# Designing a nanobody against glycine cleavage system H protein

The target was glycine cleavage system H protein.

Target sequence: MTSVRYTKDHEYVRVEGDVAVVGISDYAQQQLGDVVFVELPEIGKVVTKGGEAAVVESVKAASEVYAPLSGEVVEVNSELEGAPGLVNEAPEGKGWFMKLKLSNPAELDELLNEHAYKDFLDTLA

Starting nanobody, numbered sequentially rather than by an antibody scheme: QVQLVESGGGSVQAGGSLRLSCAASGVTSSIYLQGWFRQAPGKQREFVAAIKISNGRTYYADSVKGRFTITRDNAKNTMYLQMDSLKPEDTAVYYCNASGRDSSGRIQRYWGQGTQVTVSS

Predicted starting complex, target first:
């Protein structure tokens, strides 16, 4: 079982081999409501931790999805083009956004583990 | 800045049709998504339809699929909503919407003033 890490901007990371799978957390999709559009990065785009990586649009709002880690986009979830509601249905599963080949794996240590993320969410209520 | 102006609203009998128009002006080259939302009295604003500017892909709320069609005329910077088989529950103020990036690269949402659609039984 791979552990999931989170940012305070509600992006998640799941490391699978030499790539990181990136999306938005269950909390984030709940706050956004029904997702109607996702703008995914181009394959080959180089992102830096905290930089703009994708856009998610919902009935309620439009939000940036920031890169949780520095790396190169090696895959995007093209199913979101035709089925953006997957972000709501399975945010941490089939609703993933992109895969990054990490340029600085040490950045993982800066992210929240699941317990710390739950504690962080409790401070927002 | 982007300005959006809706037109084409009105009153029709159930089963009828209307075509809404939304003319965009200003810095329209920054827009990546246009769409329609609606709000009935006492209800929250809800999504109706959207069109992605770069490739023309469309998305519809389940309640309007098969009855409504969103299109865009790039030459006129105008978006349309063809509404067929109208029902009383389609009665609402319809708002044209666009999403784009301002000069700082930040996402901005733009809204029209709304146009009333009334469907009588």
């Amino acid at each position: 079982m791979t552990s999931v890490r989170y940012t305070k901007d509600h992006e998640y990371v799941r490391v699978e081999g030499d790539v990181a799978v990136v999306g938005i957390s269950d909390y984030a999709q709940q706050q956004l409501g029904d997702v109607v559009f996702v703008e995914l990065p181009e394959i080959g785009k180089v992102v830096t931790k905290g930089g703009e990586a994708a856009v998610v649009e919902s009935v309620k709002a439009a939000s940036e999805v920031y890169a949780p880690l520095s790396g190169e986009v090696v895959e995007v979830n093209s199913e979101l083009e035709g089925a953006p509601g997957l972000v709501n249905e399975a945010p941490e599963g089939k609703g993933w956004f992109m895969k990054l080949k990490l340029s600085n794996p040490a950045e993982l240590d800066e992210l929240l583990n699941e317990h710390a993320y739950k504690d962080f969410l409790d401070t927002l209520a | 800045q982007v300005q959006l102006v809706e037109s084409g609203g009105g009153s029709v009998q159930a089963g009828g049709s209307l075509r809404l128009s939304c003319a965009a002006s200003g810095v329209t080259s920054s827009i990546y998504l246009q769409g329609w939302f609606r709000q009935a009295p006492g209800k929250q604003r809800e999504f109706v339809a959207a069109i992605k500017i770069s490739n023309g892909r469309t998305y519809y709320a389940d309640s309007v699929k098969g009855r409504f069609t969103i299109t865009r005329d790039n030459a006129k910077n105008t978006m349309y909503l063809q509404m067929d088989s109208l029902k009383p529950e389609d009665t609402a103020v319809y708002y044209c919407n666009a999403s784009g990036r301002d000069s700082s690269g930040r996402i901005q949402r733009y809204w029209g003033q709304g146009t009333q659609v009334t469907v009588s039984s």

All structures and shifts in binding described here were computed, and none was checked by experiment.

## CDR1 and CDR2 around the target's Phe37

Carrying a change of leucine 33 to lysine, the nanobody in the first trial was predicted to bind more strongly than the starting design. In CDR1, Leu33 had rested against the target's Phe37 and Glu57. Lys33 still touched both and added a salt bridge to Glu57. Lysine's hydrocarbon stem can lie against an aromatic ring while its charged tip meets an acid, which probably explained the gain. The change was carried forward.

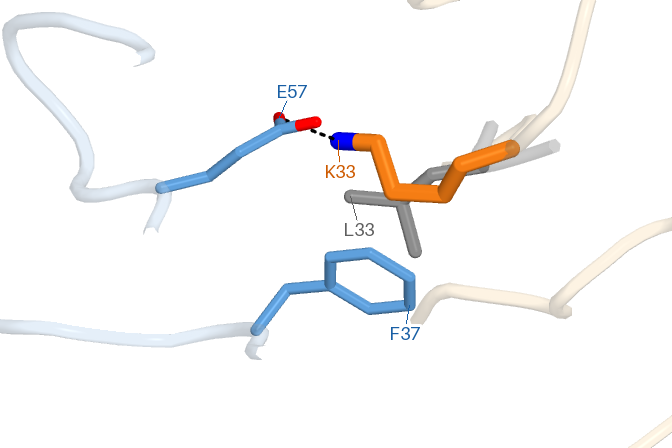
Leucine 33 to lysine beside the target's Phe37 and Glu57, with the old side chain gray, the new one orange and target residues blue. Throughout, dashed lines are the polar contacts of just the one model drawn; the discussion ignores those that don't recur across predictions.

When tyrosine 32 was changed to glutamine and tyrosine 59 to phenylalanine, predicted affinity fell far below that of the best design so far. The binder's Tyr32 had lain against the target's Phe37 and hydrogen-bonded to its Glu57. Tyr59, in CDR2, had touched the target's Phe37 and Glu81 and hydrogen-bonded to the backbone of its Val38. One change removed a ring and the other a hydroxyl, but the variant could not be placed reliably on the target, and their effects could not be separated. Neither was kept.

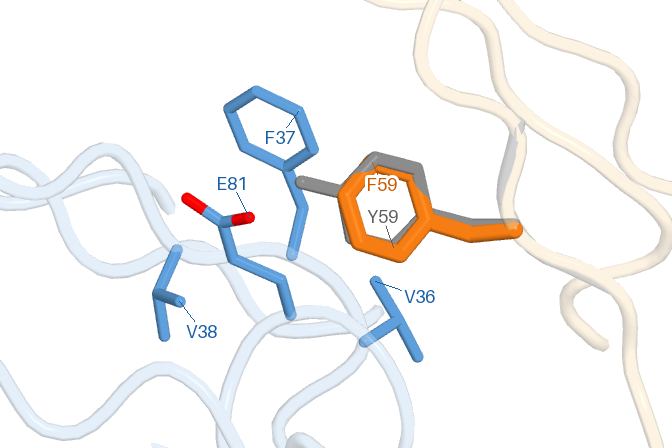
Tyrosine 59 to phenylalanine near the target's Phe37, Val38 and Glu81, with the variant overlaid on the earlier design's pose.

## CDR3 along the target's residues 55 to 64

What changing arginine 109 to valine did was reduce predicted binding. The binder's Arg109 had hydrogen-bonded to the backbone of the target's Ser58 and Val59 and leaned on its Ala61 and Ala62. Valine only grazed Ala62. A short hydrocarbon side chain has neither the reach nor the hydrogen-bond donors to engage that backbone, a likely reason for the loss. Arginine stayed.

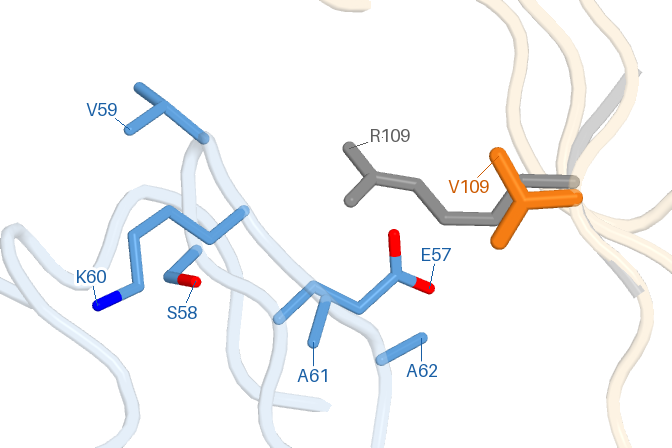
Arginine 109 to valine beside the target's stretch from Glu57 to Ala62.

With isoleucine 107 changed to phenylalanine, the nanobody was expected to be a weaker binder than the best design so far. Its Ile107 had sat against the target's Val55, Ala62, Ser63 and Glu64. Phenylalanine lost Ser63, reached Glu57 and kept the others. Such a modest rearrangement did not clearly explain the result, although a flat ring may have fitted these strands less well than a compact, branched side chain. Isoleucine was retained.

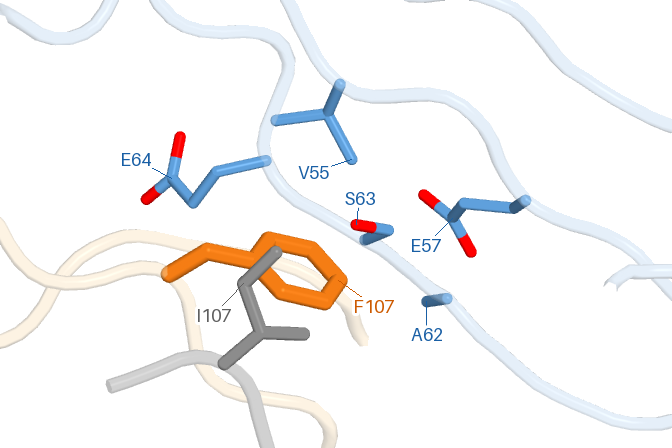
Isoleucine 107 to phenylalanine among the target's Val55, Glu57, Ala62, Ser63 and Glu64.

## The Glu81 patch and the strands around Glu57

On changing arginine 57 to asparagine and tyrosine 59 to methionine, computed affinity stayed about where it was. The binder's Arg57 had formed a salt bridge with the target's Glu81, and asparagine offered a hydrogen bond instead. Met59 gave up tyrosine's contacts with the target's Phe37 and Val38 backbone, stayed against Glu81 and reached Pro84. The binder's Tyr32 also picked up the target's Glu39. Either both changes mattered little or their effects cancelled, and the pair was not adopted.

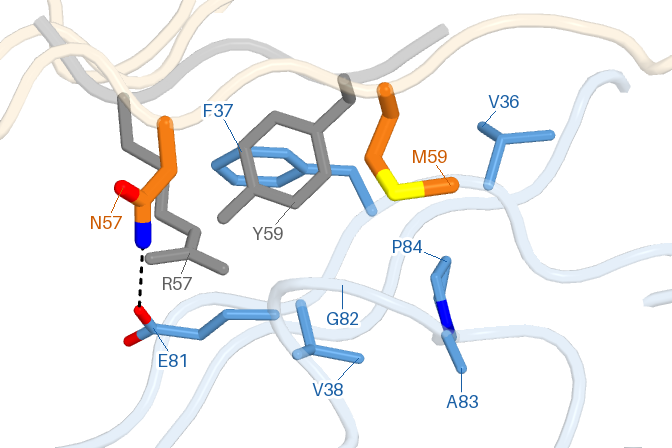
Arginine 57 to asparagine and tyrosine 59 to methionine, near the target's Phe37, Val38, Glu81 and Pro84.

The effect of changing lysine 33 to leucine and isoleucine 107 to proline was a large drop in predicted binding. No dependable model of the complex emerged. Restoring leucine removed the charge that had paired with the target's Glu57, which the first trial had already shown to be unfavorable. Proline restricts the backbone and could also have bent CDR3 away from the target's Val55 and its neighbors, but its share was unknown. Both changes were discarded.

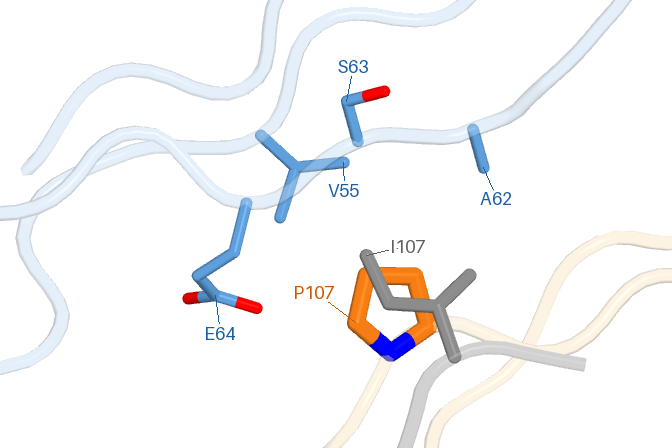
Isoleucine 107 to proline beside the target's Val55, Ala62, Ser63 and Glu64.

Bearing changes of arginine 57 to asparagine and isoleucine 107 to histidine, the nanobody was predicted to bind far more weakly than the best design so far. Its position on the target was too uncertain to read contacts from. Asparagine lacked the charge that had paired with the target's Glu81, and histidine put a polar ring where isoleucine had met the target's Val55 and Ala62. Asn57 had been tolerated alongside Met59, which cast suspicion on histidine without isolating it. The pair was dropped.

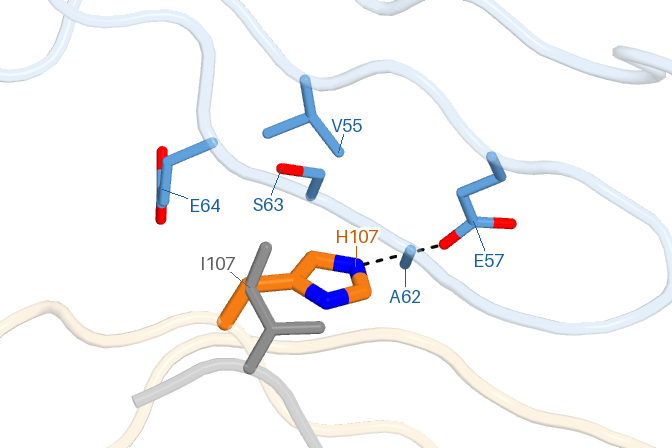
Isoleucine 107 to histidine near the target's Val55, Glu57, Ala62 and Glu64.

When lysine 33 became isoleucine and arginine 109 became phenylalanine, expected affinity decreased sharply. This variant could not be positioned with confidence either. Neither new side chain could have supplied lysine's salt bridge to the target's Glu57 or arginine's hydrogen bonds to the neighboring backbone. Removing both positive charges from this acidic area was a plausible cause, though the blame could not be divided. Neither change was kept.

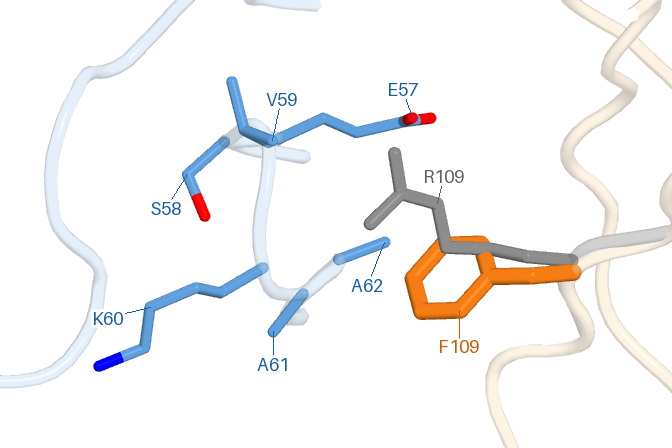
Arginine 109 to phenylalanine along the target's Glu57 to Ala62, with the variant superimposed on the earlier design's pose.

What changing arginine 109 to tyrosine did was greatly weaken computed binding. Like arginine, Tyr109 touched the target's Ala61 and Ala62 and hydrogen-bonded to the Ser58 backbone. It lost the bond to the target's Val59 but gained one to Glu57. Elsewhere, the binder's framework residue Phe37 met the target's Val36, while the binder's Tyr32 lost the target's Phe37.

These exchanges hardly accounted for so large a loss, a reminder that a plausible set of contacts does not guarantee a favorable prediction. Arginine's charge and flexibility may both have mattered, and it stayed in place.

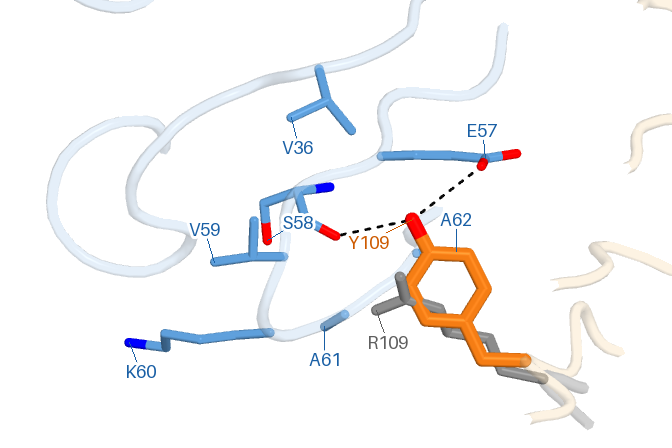
Arginine 109 to tyrosine, with the target's Val36 and its stretch from Glu57 to Ala62.

## CDR2 facing the target's Glu81 and Pro84

Carrying a change of tyrosine 59 to valine, the nanobody was predicted to be a far stronger binder than the best design so far. Valine gave up tyrosine's contacts with the target's Phe37, Glu81 and Val38 backbone, and settled against Pro84. Meanwhile the binder's Lys52 gained a salt bridge to the target's Glu81, and the binder's Tyr32 reached the target's Glu39.

A smaller side chain may have let CDR2 seat better, so losing a hydrogen bond was no obstacle. Methionine had also reached Pro84 without a net gain, but it was longer and had come with a second change. The valine was carried forward alongside Lys33.

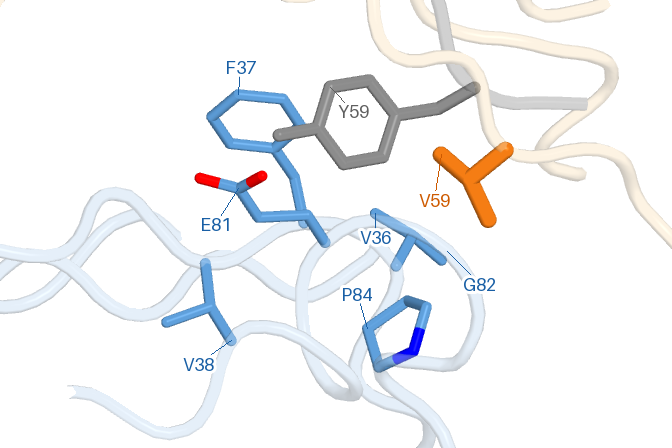
Tyrosine 59 to valine near the target's Phe37, Val38, Glu81 and Pro84.

## The acidic residues Glu52, Glu57 and Glu64

With glycine 105 changed to serine, predicted affinity held roughly steady. This CDR3 glycine had only brushed the target's Glu52 and Glu64, whereas serine hydrogen-bonded to Glu52. A bond at the edge of an interface competes with water and often adds little, which may have been the case here. Glycine was kept.

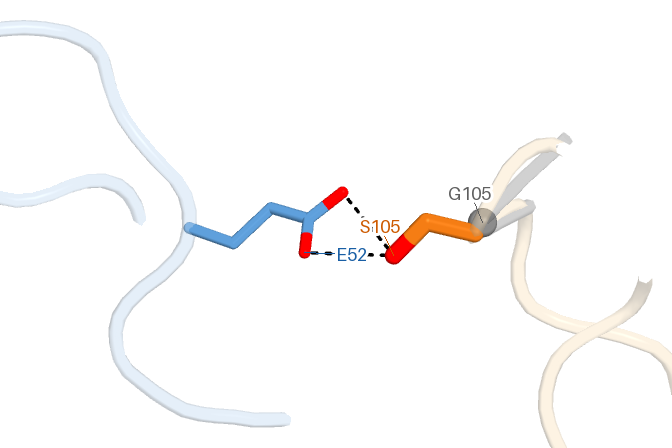
Glycine 105 to serine beside the target's Glu52.

The result of changing lysine 33 to isoleucine, this time alone, was much weaker modelled binding. Isoleucine touched the target's Phe37 and Glu57 but could not form the salt bridge. The binder's Tyr32 also lost the target's Phe37 and Glu39, and its Arg109 traded contact with the target's Ala62 for a hydrogen bond to the Ala61 backbone. Both leucine and isoleucine had now fared worse than lysine, suggesting that hydrophobic contact here could not replace the charge. Lysine remained.

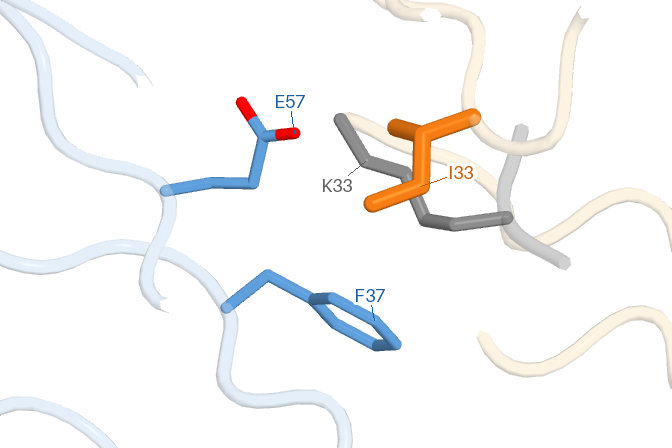
Lysine 33 to isoleucine beside the target's Phe37 and Glu57.

With arginine 109 changed to histidine, the nanobody was expected to bind far less tightly than the best design so far. In that design, Arg109 had a salt bridge to the target's Glu57 as well as its backbone hydrogen bonds and alanine contacts. Histidine retained only the contact with the target's Ala62. Being shorter and mostly uncharged at neutral pH, it probably could not span the site. Like valine and tyrosine, it was rejected.

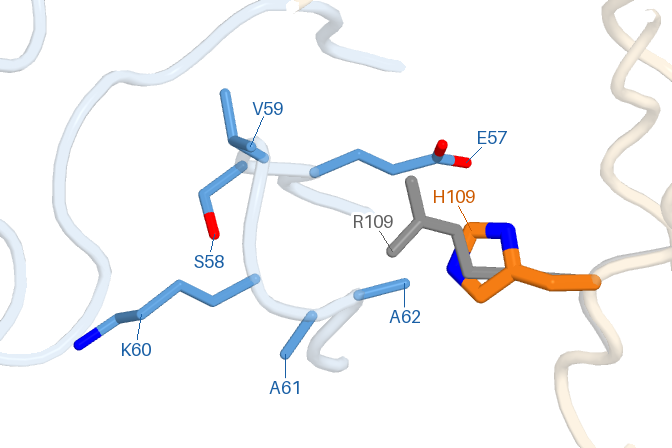
Arginine 109 to histidine along the target's Glu57 to Ala62.

## The flanks of the site at Glu81 and Glu52

When lysine 52 was changed to arginine and arginine 57 to isoleucine, predicted affinity increased. The binder's Lys52 had touched the target's Phe37 and formed salt bridges with its Glu39 and Glu81. Arg52 kept the Phe37 contact and the Glu39 bridge, and exchanged the Glu81 bridge for close contact and hydrogen bonds to the backbone of the target's Val38 and Glu81. Ile57 still lay against Glu81, without a salt bridge, and the binder's Val59 gained the target's Gly82.

Arginine's broad tip can donate hydrogen bonds in several directions, and removing the nearby charge at 57 may have helped it settle. Neither change was tried alone, so the credit belonged to the pair, and both were carried forward.

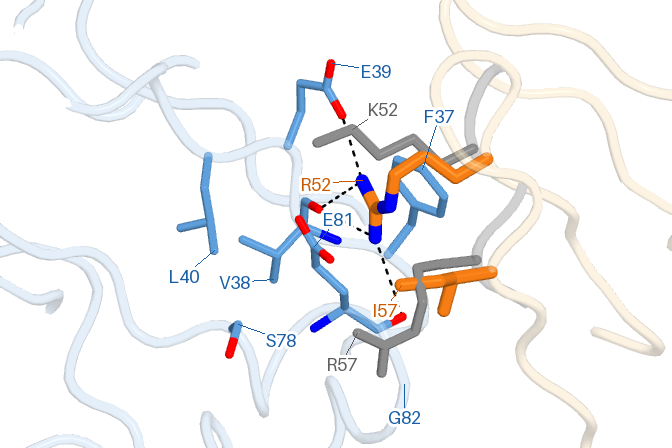
Lysine 52 to arginine and arginine 57 to isoleucine, near the target's Phe37, Val38, Glu39, Glu81 and Gly82.

What changing glycine 105 to alanine did was leave computed binding essentially as it was. Like glycine, alanine made only glancing contact with the target's Glu52 and Glu64. Together with the serine result, this suggested that the position tolerated small side chains and contributed little. The change was not adopted.

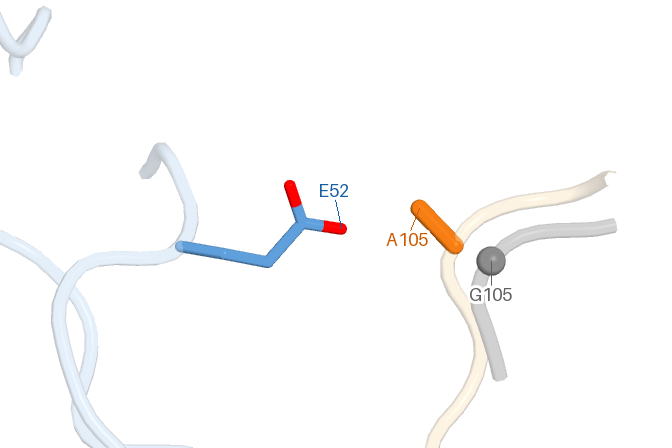
Glycine 105 to alanine beside the target's Glu52.

## The whole interface

The best design overall carried four changes: leucine 33 to lysine, lysine 52 to arginine, arginine 57 to isoleucine and tyrosine 59 to valine. It was predicted to bind far better than the starting nanobody, with a confidently modelled interface.

Final sequence: QVQLVESGGGSVQAGGSLRLSCAASGVTSSIYKQGWFRQAPGKQREFVAAIRISNGITVYADSVKGRFTITRDNAKNTMYLQMDSLKPEDTAVYYCNASGRDSSGRIQRYWGQGTQVTVSS

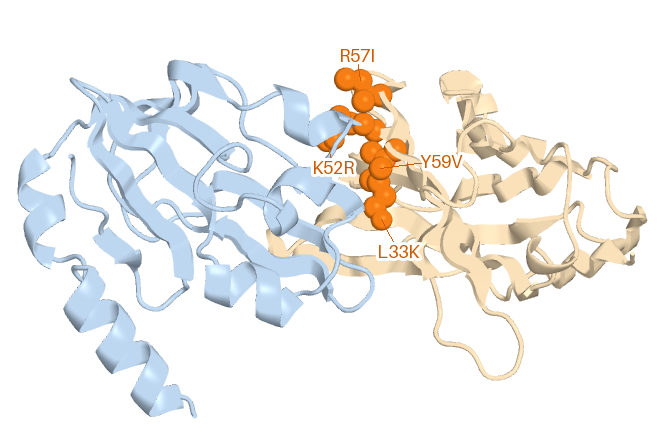
The final complex, with the target pale blue, the binder pale orange and side chains that differ from the start shown as orange spheres.

Above all, the predictions favored long, positively charged side chains around the target's Glu57. The binder's Lys33 paired with that acid while lying against the target's Phe37, and Arg109 engaged both the acid and the adjoining backbone. Nearby, they favored the branched, hydrophobic Ile107 against the target's Val55 and Ala62.

In CDR2, they favored a small hydrophobic residue at 59 facing the target's Pro84, and Arg52 together with Ile57 between the target's Glu39 and Glu81. Not every acid needed a charged partner, since this pair left Glu81 without a salt bridge. Position 105 accepted glycine, serine or alanine about equally.

Other binder contacts were never tested individually. Tyr32 lay on the target's Phe37 and, like Ser99, hydrogen-bonded to its Glu57. Arg101 paired with the target's Glu52 and Glu64, Asn55 hydrogen-bonded to its Glu81, and the framework's Phe37 and Phe47 met its Val59 and Val36, respectively.

The predictions argued against purely hydrophobic residues at binder position 33, short or aromatic replacements at 109, a bulky tyrosine at 59 and phenylalanine at 107. Histidine and proline at 107 were also suspect, though each appeared only alongside another change.